# Refining a nanobody against a Sphingomicrobium DUF6265 protein

The target is a DUF6265 domain-containing protein from Sphingomicrobium.

Target sequence, possibly a single domain: MLAPILALFLFAAHPGHDGGLEEVPTQTALEHAAWMEGRWVGTGMGGDVEEVWSPAQGGQMVGHLTYARDGKVIFYELMLLRPSEGALEMLVKHFDGDFTAWEEKDEWIRFAPETTDPGVLLFKGLTIFHDAGRMDATVRMKQADGSVKDVLFQLERAE

Starting nanobody, numbered sequentially along the chain: DVQLQESGGGLVQAGGSLRLSCAASGSNDMIFPIGWWRQAPGKEREFVARIIFGLLTSLADSVKGRFTISIDSAENTLALQMNRLKPEDTAVYYCFAKQFGKYWGQGTQVTVSS

Co-folded model of the target and the binder:
Amino acid sequence: MLAPILALFLFAAHPGHDGGLEEVPTQTALEHAAWMEGRWVGTGMGGDVEEVWSPAQGGQMVGHLTYARDGKVIFYELMLLRPSEGALEMLVKHFDGDFTAWEEKDEWIRFAPETTDPGVLLFKGLTIFHDAGRMDATVRMKQADGSVKDVLFQLERAE
Amino acid sequence: DVQLQESGGGLVQAGGSLRLSCAASGSNDMIFPIGWWRQAPGKEREFVARIIFGLLTSLADSVKGRFTISIDSAENTLALQMNRLKPEDTAVYYCFAKQFGKYWGQGTQVTVSS
């Protein structure tokens, strides 16, 4: 009797939370991001962006990004993409062009998990879409004047 | 170029509170990170608090639990709320912004009497 009750609870999706009780398996979540492996180049924030992702290893993907303007590197990113809460989380640390870290050693920016599907990675405050070798990432940022802006990065696979 | 102007400094007794503000003017380009540093007499400037892309707030260990950093949308300013002030918080407080260069405000004096 306990097994039917537990199964009923697990299968009873609550209407108040779309996608709430069901989770994407850990292996499937990373597979939904496998297309990110490789080198990507494009634009965002009025500058040039290069982003590189390694294939999944050790239960996560690791990437790095270079943002440049007018031929000068402004910042670098080190990024982790890993299973969390039945989907994926994105962790980011930033460094100046001289490699000085922005975040404290035990702090990072986290885009919390929402949903993953093939070519679609949804996080709180970050949305990534892939189609035919093009990747669009939208980041919600608060500006210095307090306004909130959705910032678009548009990348294409290189080679 | 970005120009930064601090305000809200002053004299306060230990245990009191102050609220600093930093107004940014000039370029409408994004500023990251933006925050507060301070310098006591005879010491180097030290990190106090920062906001990165409006997404991550960080505070120095010496002020955690007492200071709060925020962007005040109503005033279009960066704010530092300083509570339970101590004499060792006495310093000139500088607003700092990183964009395509590094920008400092002129500083505002905070003096905490025992």

All structures and binding effects here are model predictions, not experimental findings.

## The CDR1 and CDR2 loops

Step 1 swaps M to Q at position 30, in the binder's CDR1, and the binder is expected to bind less tightly. M30 lies against target M45, M141 and Q143, whereas Q30 finds no lasting partner. The binder shifts, and its F53 loses a backbone hydrogen bond to target K142. A polar amide probably suits this methionine-rich patch poorly.

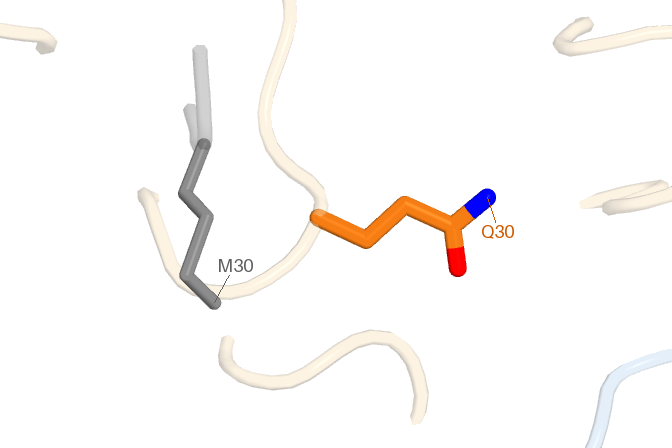
M to Q at position 30, with the old binder laid onto the new pose, the old side chain gray and the new one orange; target residues, blue in these close-ups, are too distant to appear here. Throughout, dashed lines are the polar contacts of just the one model drawn; the text goes by what most predictions agree on, which may be fewer bonds.

Step 2 makes two CDR2 swaps, F to L at position 53 and L to F at position 55, which together are likely detrimental to binding. F53 nestles among target F75, H94, W102 and M141. The smaller L53 keeps F75 and W102 and reaches M45, but loses H94, M141 and the backbone bond to K142. Meanwhile, binder position 55 leaves target I109 and F111 for V139, M141 and V151. Both swaps stay hydrophobic, yet the pose moves, suggesting that shape matters too.

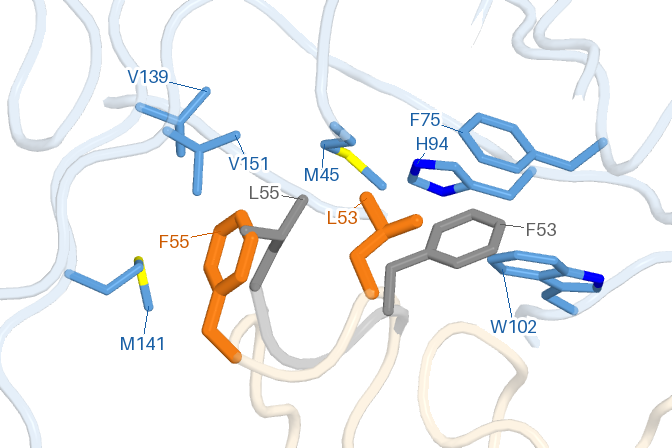
F to L at position 53 and L to F at position 55, with the old binder overlaid on the new pose, near target F75, H94, W102, M141 and V151.

Step 3 swaps G to L at position 54 and S to T at position 58, both in CDR2, and predicted affinity drops sharply. G54 only grazes target K142, while S58 hydrogen-bonds to target E107. The variant cannot be placed reliably on the target. Leucine may crowd the loop or restrict a backbone that needs glycine's flexibility, but the threonine could also contribute.

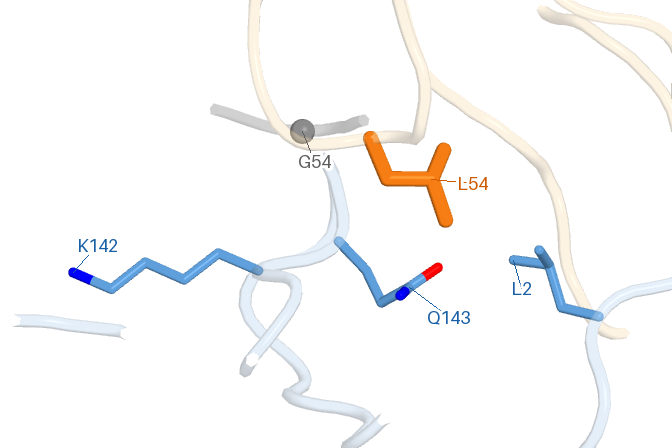
G to L at position 54, with target K142 and Q143.

Step 4 swaps I to V at position 31, in CDR1, and binding is expected to be much weaker. I31 merely brushes target A144, yet removing one methyl group leaves the model without a dependable pose. The contacts do not explain so large an effect.

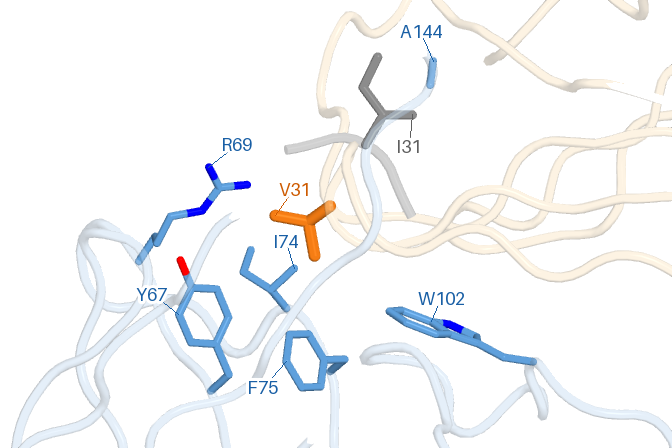
I to V at position 31, with target Y67, R69, I74, F75, W102 and A144.

Step 5 combines L to F at position 55 with S to G at position 58, a CDR2 pair that likely harms binding. The ring at 55 again abandons target I109 and F111, this time for M141, K149 and V151. Glycine has no hydroxyl to offer target E107. As the pose shifts, binder M30 loses target M45 and M141, so the disturbance reaches a neighboring loop.

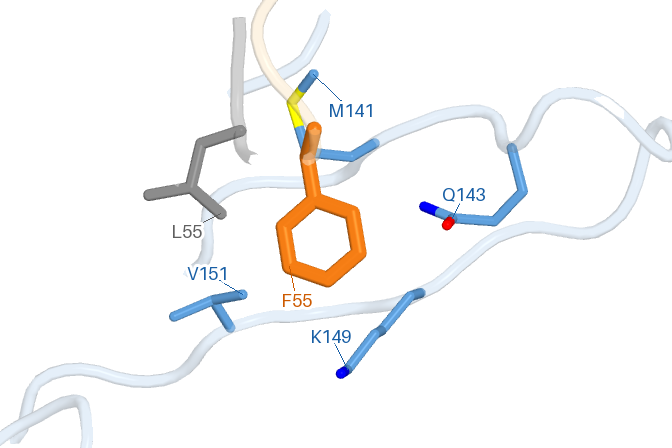
L to F at position 55, with the old binder overlaid on the new pose, beside target M141, Q143, K149 and V151.

## The larger side chains of CDR2 and CDR3

Step 6 swaps R to S at position 50, in CDR2, and F to D at position 100, in CDR3, and predicted affinity falls. R50 forms a salt bridge with target E104 and a hydrogen bond to the backbone of target W102; the short serine makes neither. F100 rests against target R69 and I74, while D100 only skims target K72, despite the positive R69 being a conceivable partner. The binder shifts, and either loss could be responsible.

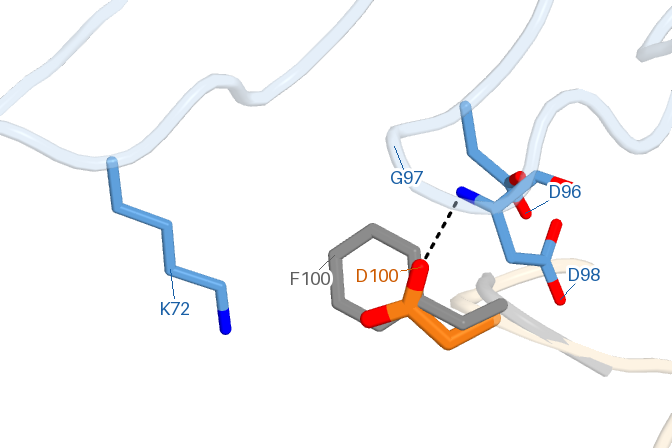
F to D at position 100, with the old binder overlaid on the new pose, near target K72, D96, G97 and D98.

With step 7, F to W at position 53, the binder is expected to bind about as tightly as before. The larger CDR2 ring keeps all of phenylalanine's partners, reaches target M45 and adds a hydrogen bond to target H94. The pocket appears to accept either aromatic, but extra contacts do not guarantee a gain. The starting sequence remains the best design so far.

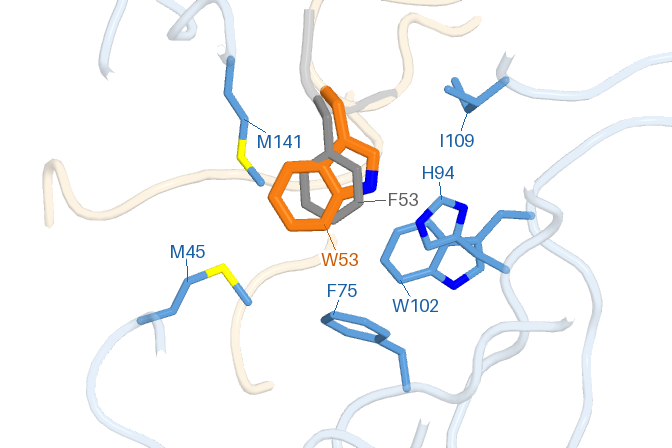
F to W at position 53, among target M45, F75, H94, W102, I109 and M141.

Step 8 swaps F to V at position 53 and Q to L at position 99, in CDR3, and is likely very damaging to binding. No trustworthy pose emerges. Q99 has only a glancing contact with target I74, so the more plausible cause is that valine cannot fill the aromatic pocket. That reading fits the leucine and tryptophan results at 53, although the valine is not tested alone.

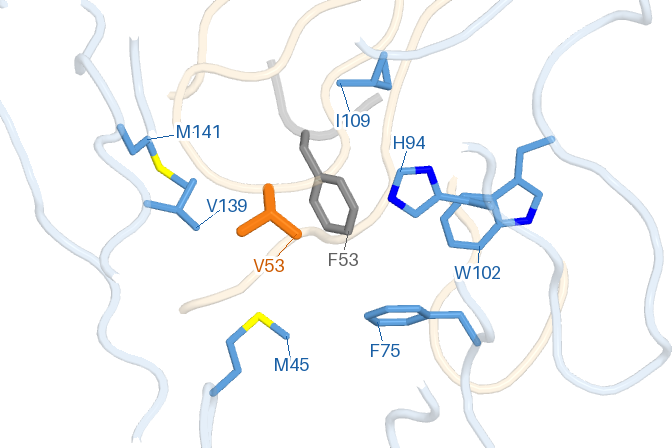
F to V at position 53, among target M45, F75, H94, W102, V139 and M141.

## CDR1 at the target's methionines and W102

Step 9 swaps N to D at position 28 and M to I at position 30, and predicted affinity rises. Binder position 28 has no persistent target partner before or after. I30 keeps target M141 and trades M45 and Q143 for K149 and V151. A stiffer, branched hydrophobic side chain may sit well against these strands, though the added negative charge at 28 could also help. Both swaps carry forward.

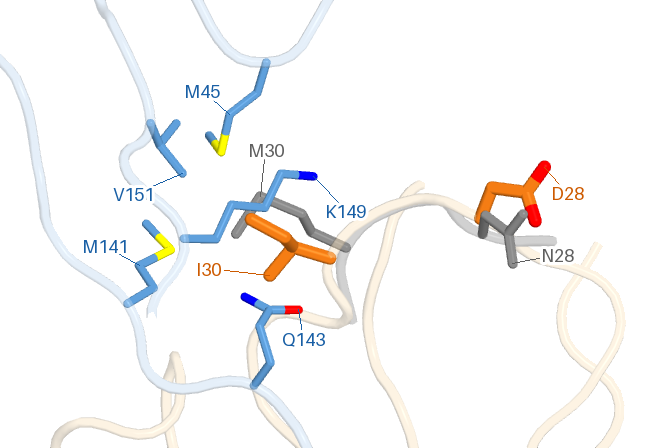
M to I at position 30 and N to D at position 28, with target M45, M141, Q143, K149 and V151.

With step 10, P to I at position 33, tighter binding is expected. Both residues lean on target W102. Isoleucine may cover that ring better, or free the backbone from proline's constraint. Elsewhere, binder K98 gains contact with the same tryptophan, while the binder's framework F47 loses target E104. I33 joins the best design so far.

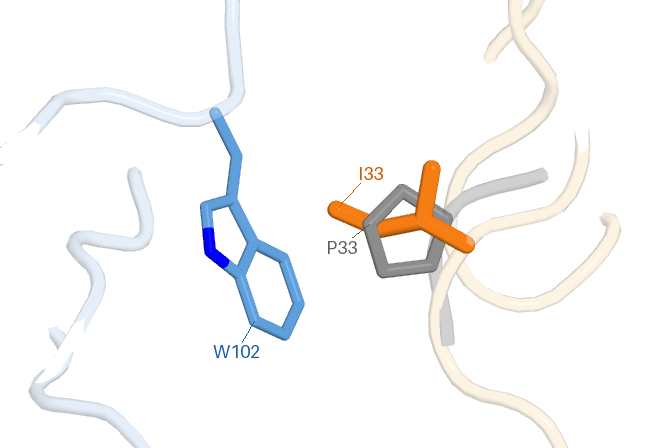
P to I at position 33, against target W102.

Step 11 swaps I to L at position 30 and L to F at position 55, which is likely unfavorable relative to the best design so far. There, I30 touches target M45, M141 and V151; L30 exchanges V151 for Q143. F55 once more leaves target I109 and F111, now for R140 and M141, and binder D29 loses its salt bridge to target R69. The repeated departure suggests that leucine fits position 55 better, though F55 always arrives with another swap.

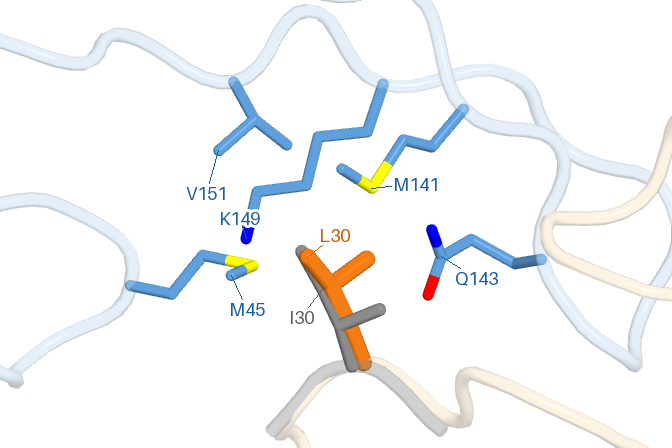
I to L at position 30, with target M45, M141, Q143, K149 and V151.

## Hydrophobic and charged contacts across the loops

Step 12 swaps I to T at position 52 and G to Q at position 54, in CDR2, and predicted affinity plunges. I52 fits against target W102, E103 and I109, while the smaller, polar threonine scarcely reaches I109. Q54 does meet target I109 and F111, but binder I30 loses target V151, and binder F32 loses target Y67 and I74. Lost hydrophobic bulk at 52, an unwelcome side chain at 54, or both could explain the result.

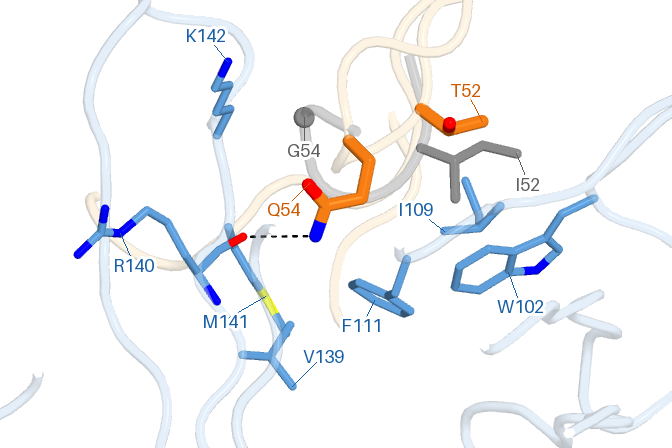
I to T at position 52 and G to Q at position 54, near target W102, I109, F111, M141 and K142.

With step 13, D to E at position 29 and F to Y at position 100, binding is expected to stay about the same. In CDR1, E29 preserves the salt bridge to target R69. In CDR3, Y100 keeps target Y67 and R69, adds I74 and hydrogen-bonds to R69. Both swaps conserve the existing chemistry, and neither is kept.

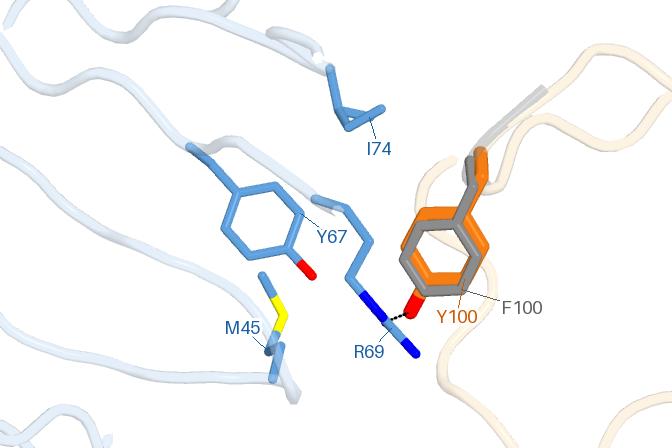
F to Y at position 100, with target M45, Y67, R69 and I74.

Step 14 swaps K to H at position 98 and Q to W at position 99, in CDR3, and likely weakens binding. H98 still touches target W102, but offers target D96 a hydrogen bond in place of lysine's salt bridge. W99 finds no stable partner where Q99 brushed target I74, and binder I30, F32 and I52 each lose some packing. Histidine is mostly uncharged at neutral pH, which may matter beside an aspartate, but the bulky tryptophan could share the blame.

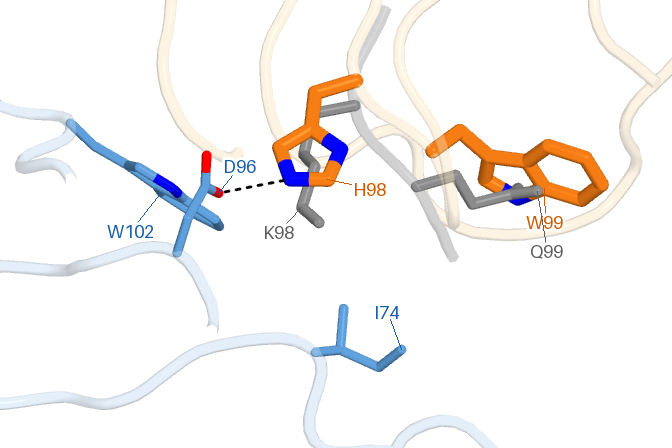
K to H at position 98 and Q to W at position 99, with target I74, D96 and W102.

Step 15 swaps T to P at position 57, in CDR2, and F to Y at position 100, and predicted affinity is essentially flat. Proline gives up only a faint contact with target E107. Y100 again hydrogen-bonds to target R69, this time losing Y67. The hydroxyl seems tolerated without clear benefit, and the best design so far stands.

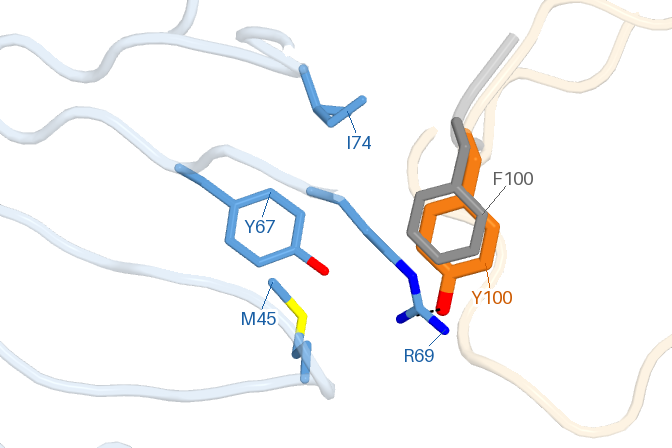
F to Y at position 100, beside target M45, Y67, R69 and I74.

With step 16, I to V at position 33 and T to D at position 57, the binder is expected to bind more tightly. V33 keeps the branched hydrophobic contact with target W102. D57 has no regular partner where T57 grazed target E107, and binder D29 loses its salt bridge to target R69. These contacts do not account for the gain, and neither swap can be credited alone. Both carry forward.

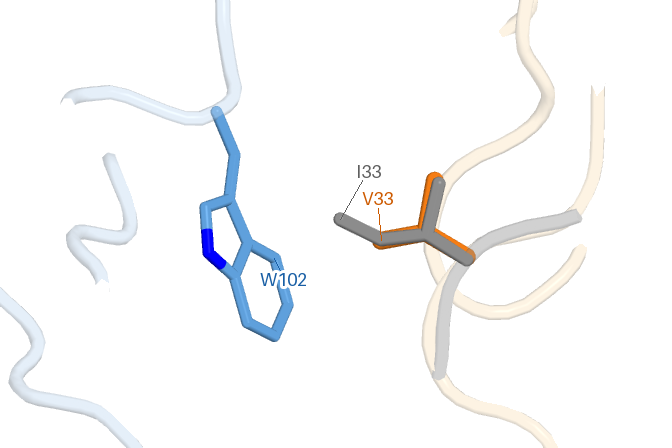
I to V at position 33, against target W102.

Step 17 swaps G to D at position 54 and S to K at position 58, in CDR2, and is likely detrimental to binding. D54 forms a salt bridge with target K142, while K58 lies against target E104 and gives up serine's hydrogen bond to E107. The pose shifts, pulling binder I30 off target M45 and V151 and binder F32 off target Y67. The new charge pairing apparently cannot make up for the disturbed packing.

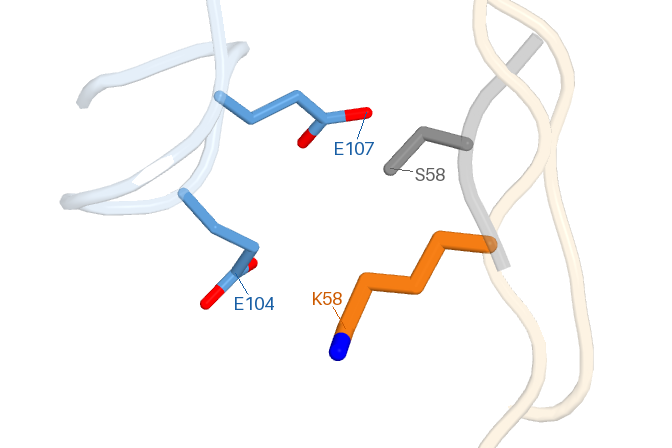
S to K at position 58, with target E104 and E107.

## The interface as a whole

The best design overall comes from step 16. It carries N to D at position 28, M to I at position 30, P to V at position 33 and T to D at position 57. It is predicted to bind far better than the start, with a confidently modelled interface.

Final nanobody: DVQLQESGGGLVQAGGSLRLSCAASGSDDIIFVIGWWRQAPGKEREFVARIIFGLLDSLADSVKGRFTISIDSAENTLALQMNRLKPEDTAVYYCFAKQFGKYWGQGTQVTVSS

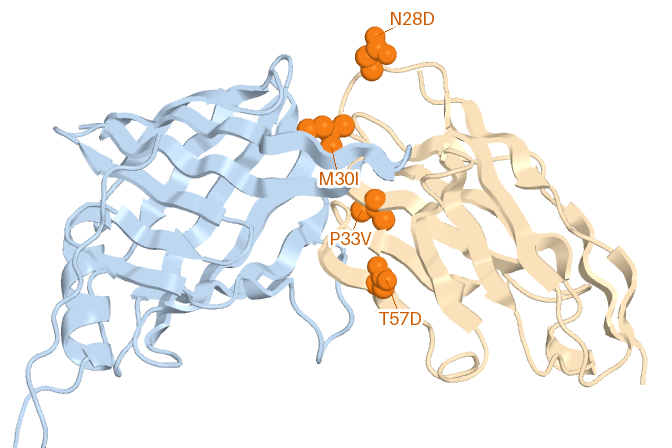
The whole final complex, with the target pale blue, the binder pale orange and the side chains that differ from the start as orange spheres.

The predictions favor a close hydrophobic fit around target W102, which binder F32, V33, I52, F53 and K98 all touch. Position 53 suits a large aromatic, F or W, and position 33 a branched I or V. Isoleucine is favored at 30, against target M45, M141 and V151. Binder I52, L55 and L56 cover target I109 and its neighbors, while F or Y at 100 lies against target R69.

Around this core, the predictions favor keeping binder R50 for target E104, S58 for E107 and K98 for D96. They argue against glutamine at 30 and valine at 31. With less certainty, because these swaps come in pairs, they also discourage shrinking 52 or 53, putting phenylalanine at 55 and replacing G54. An extra hydrogen bond or salt bridge is not by itself enough to improve predicted binding to this target.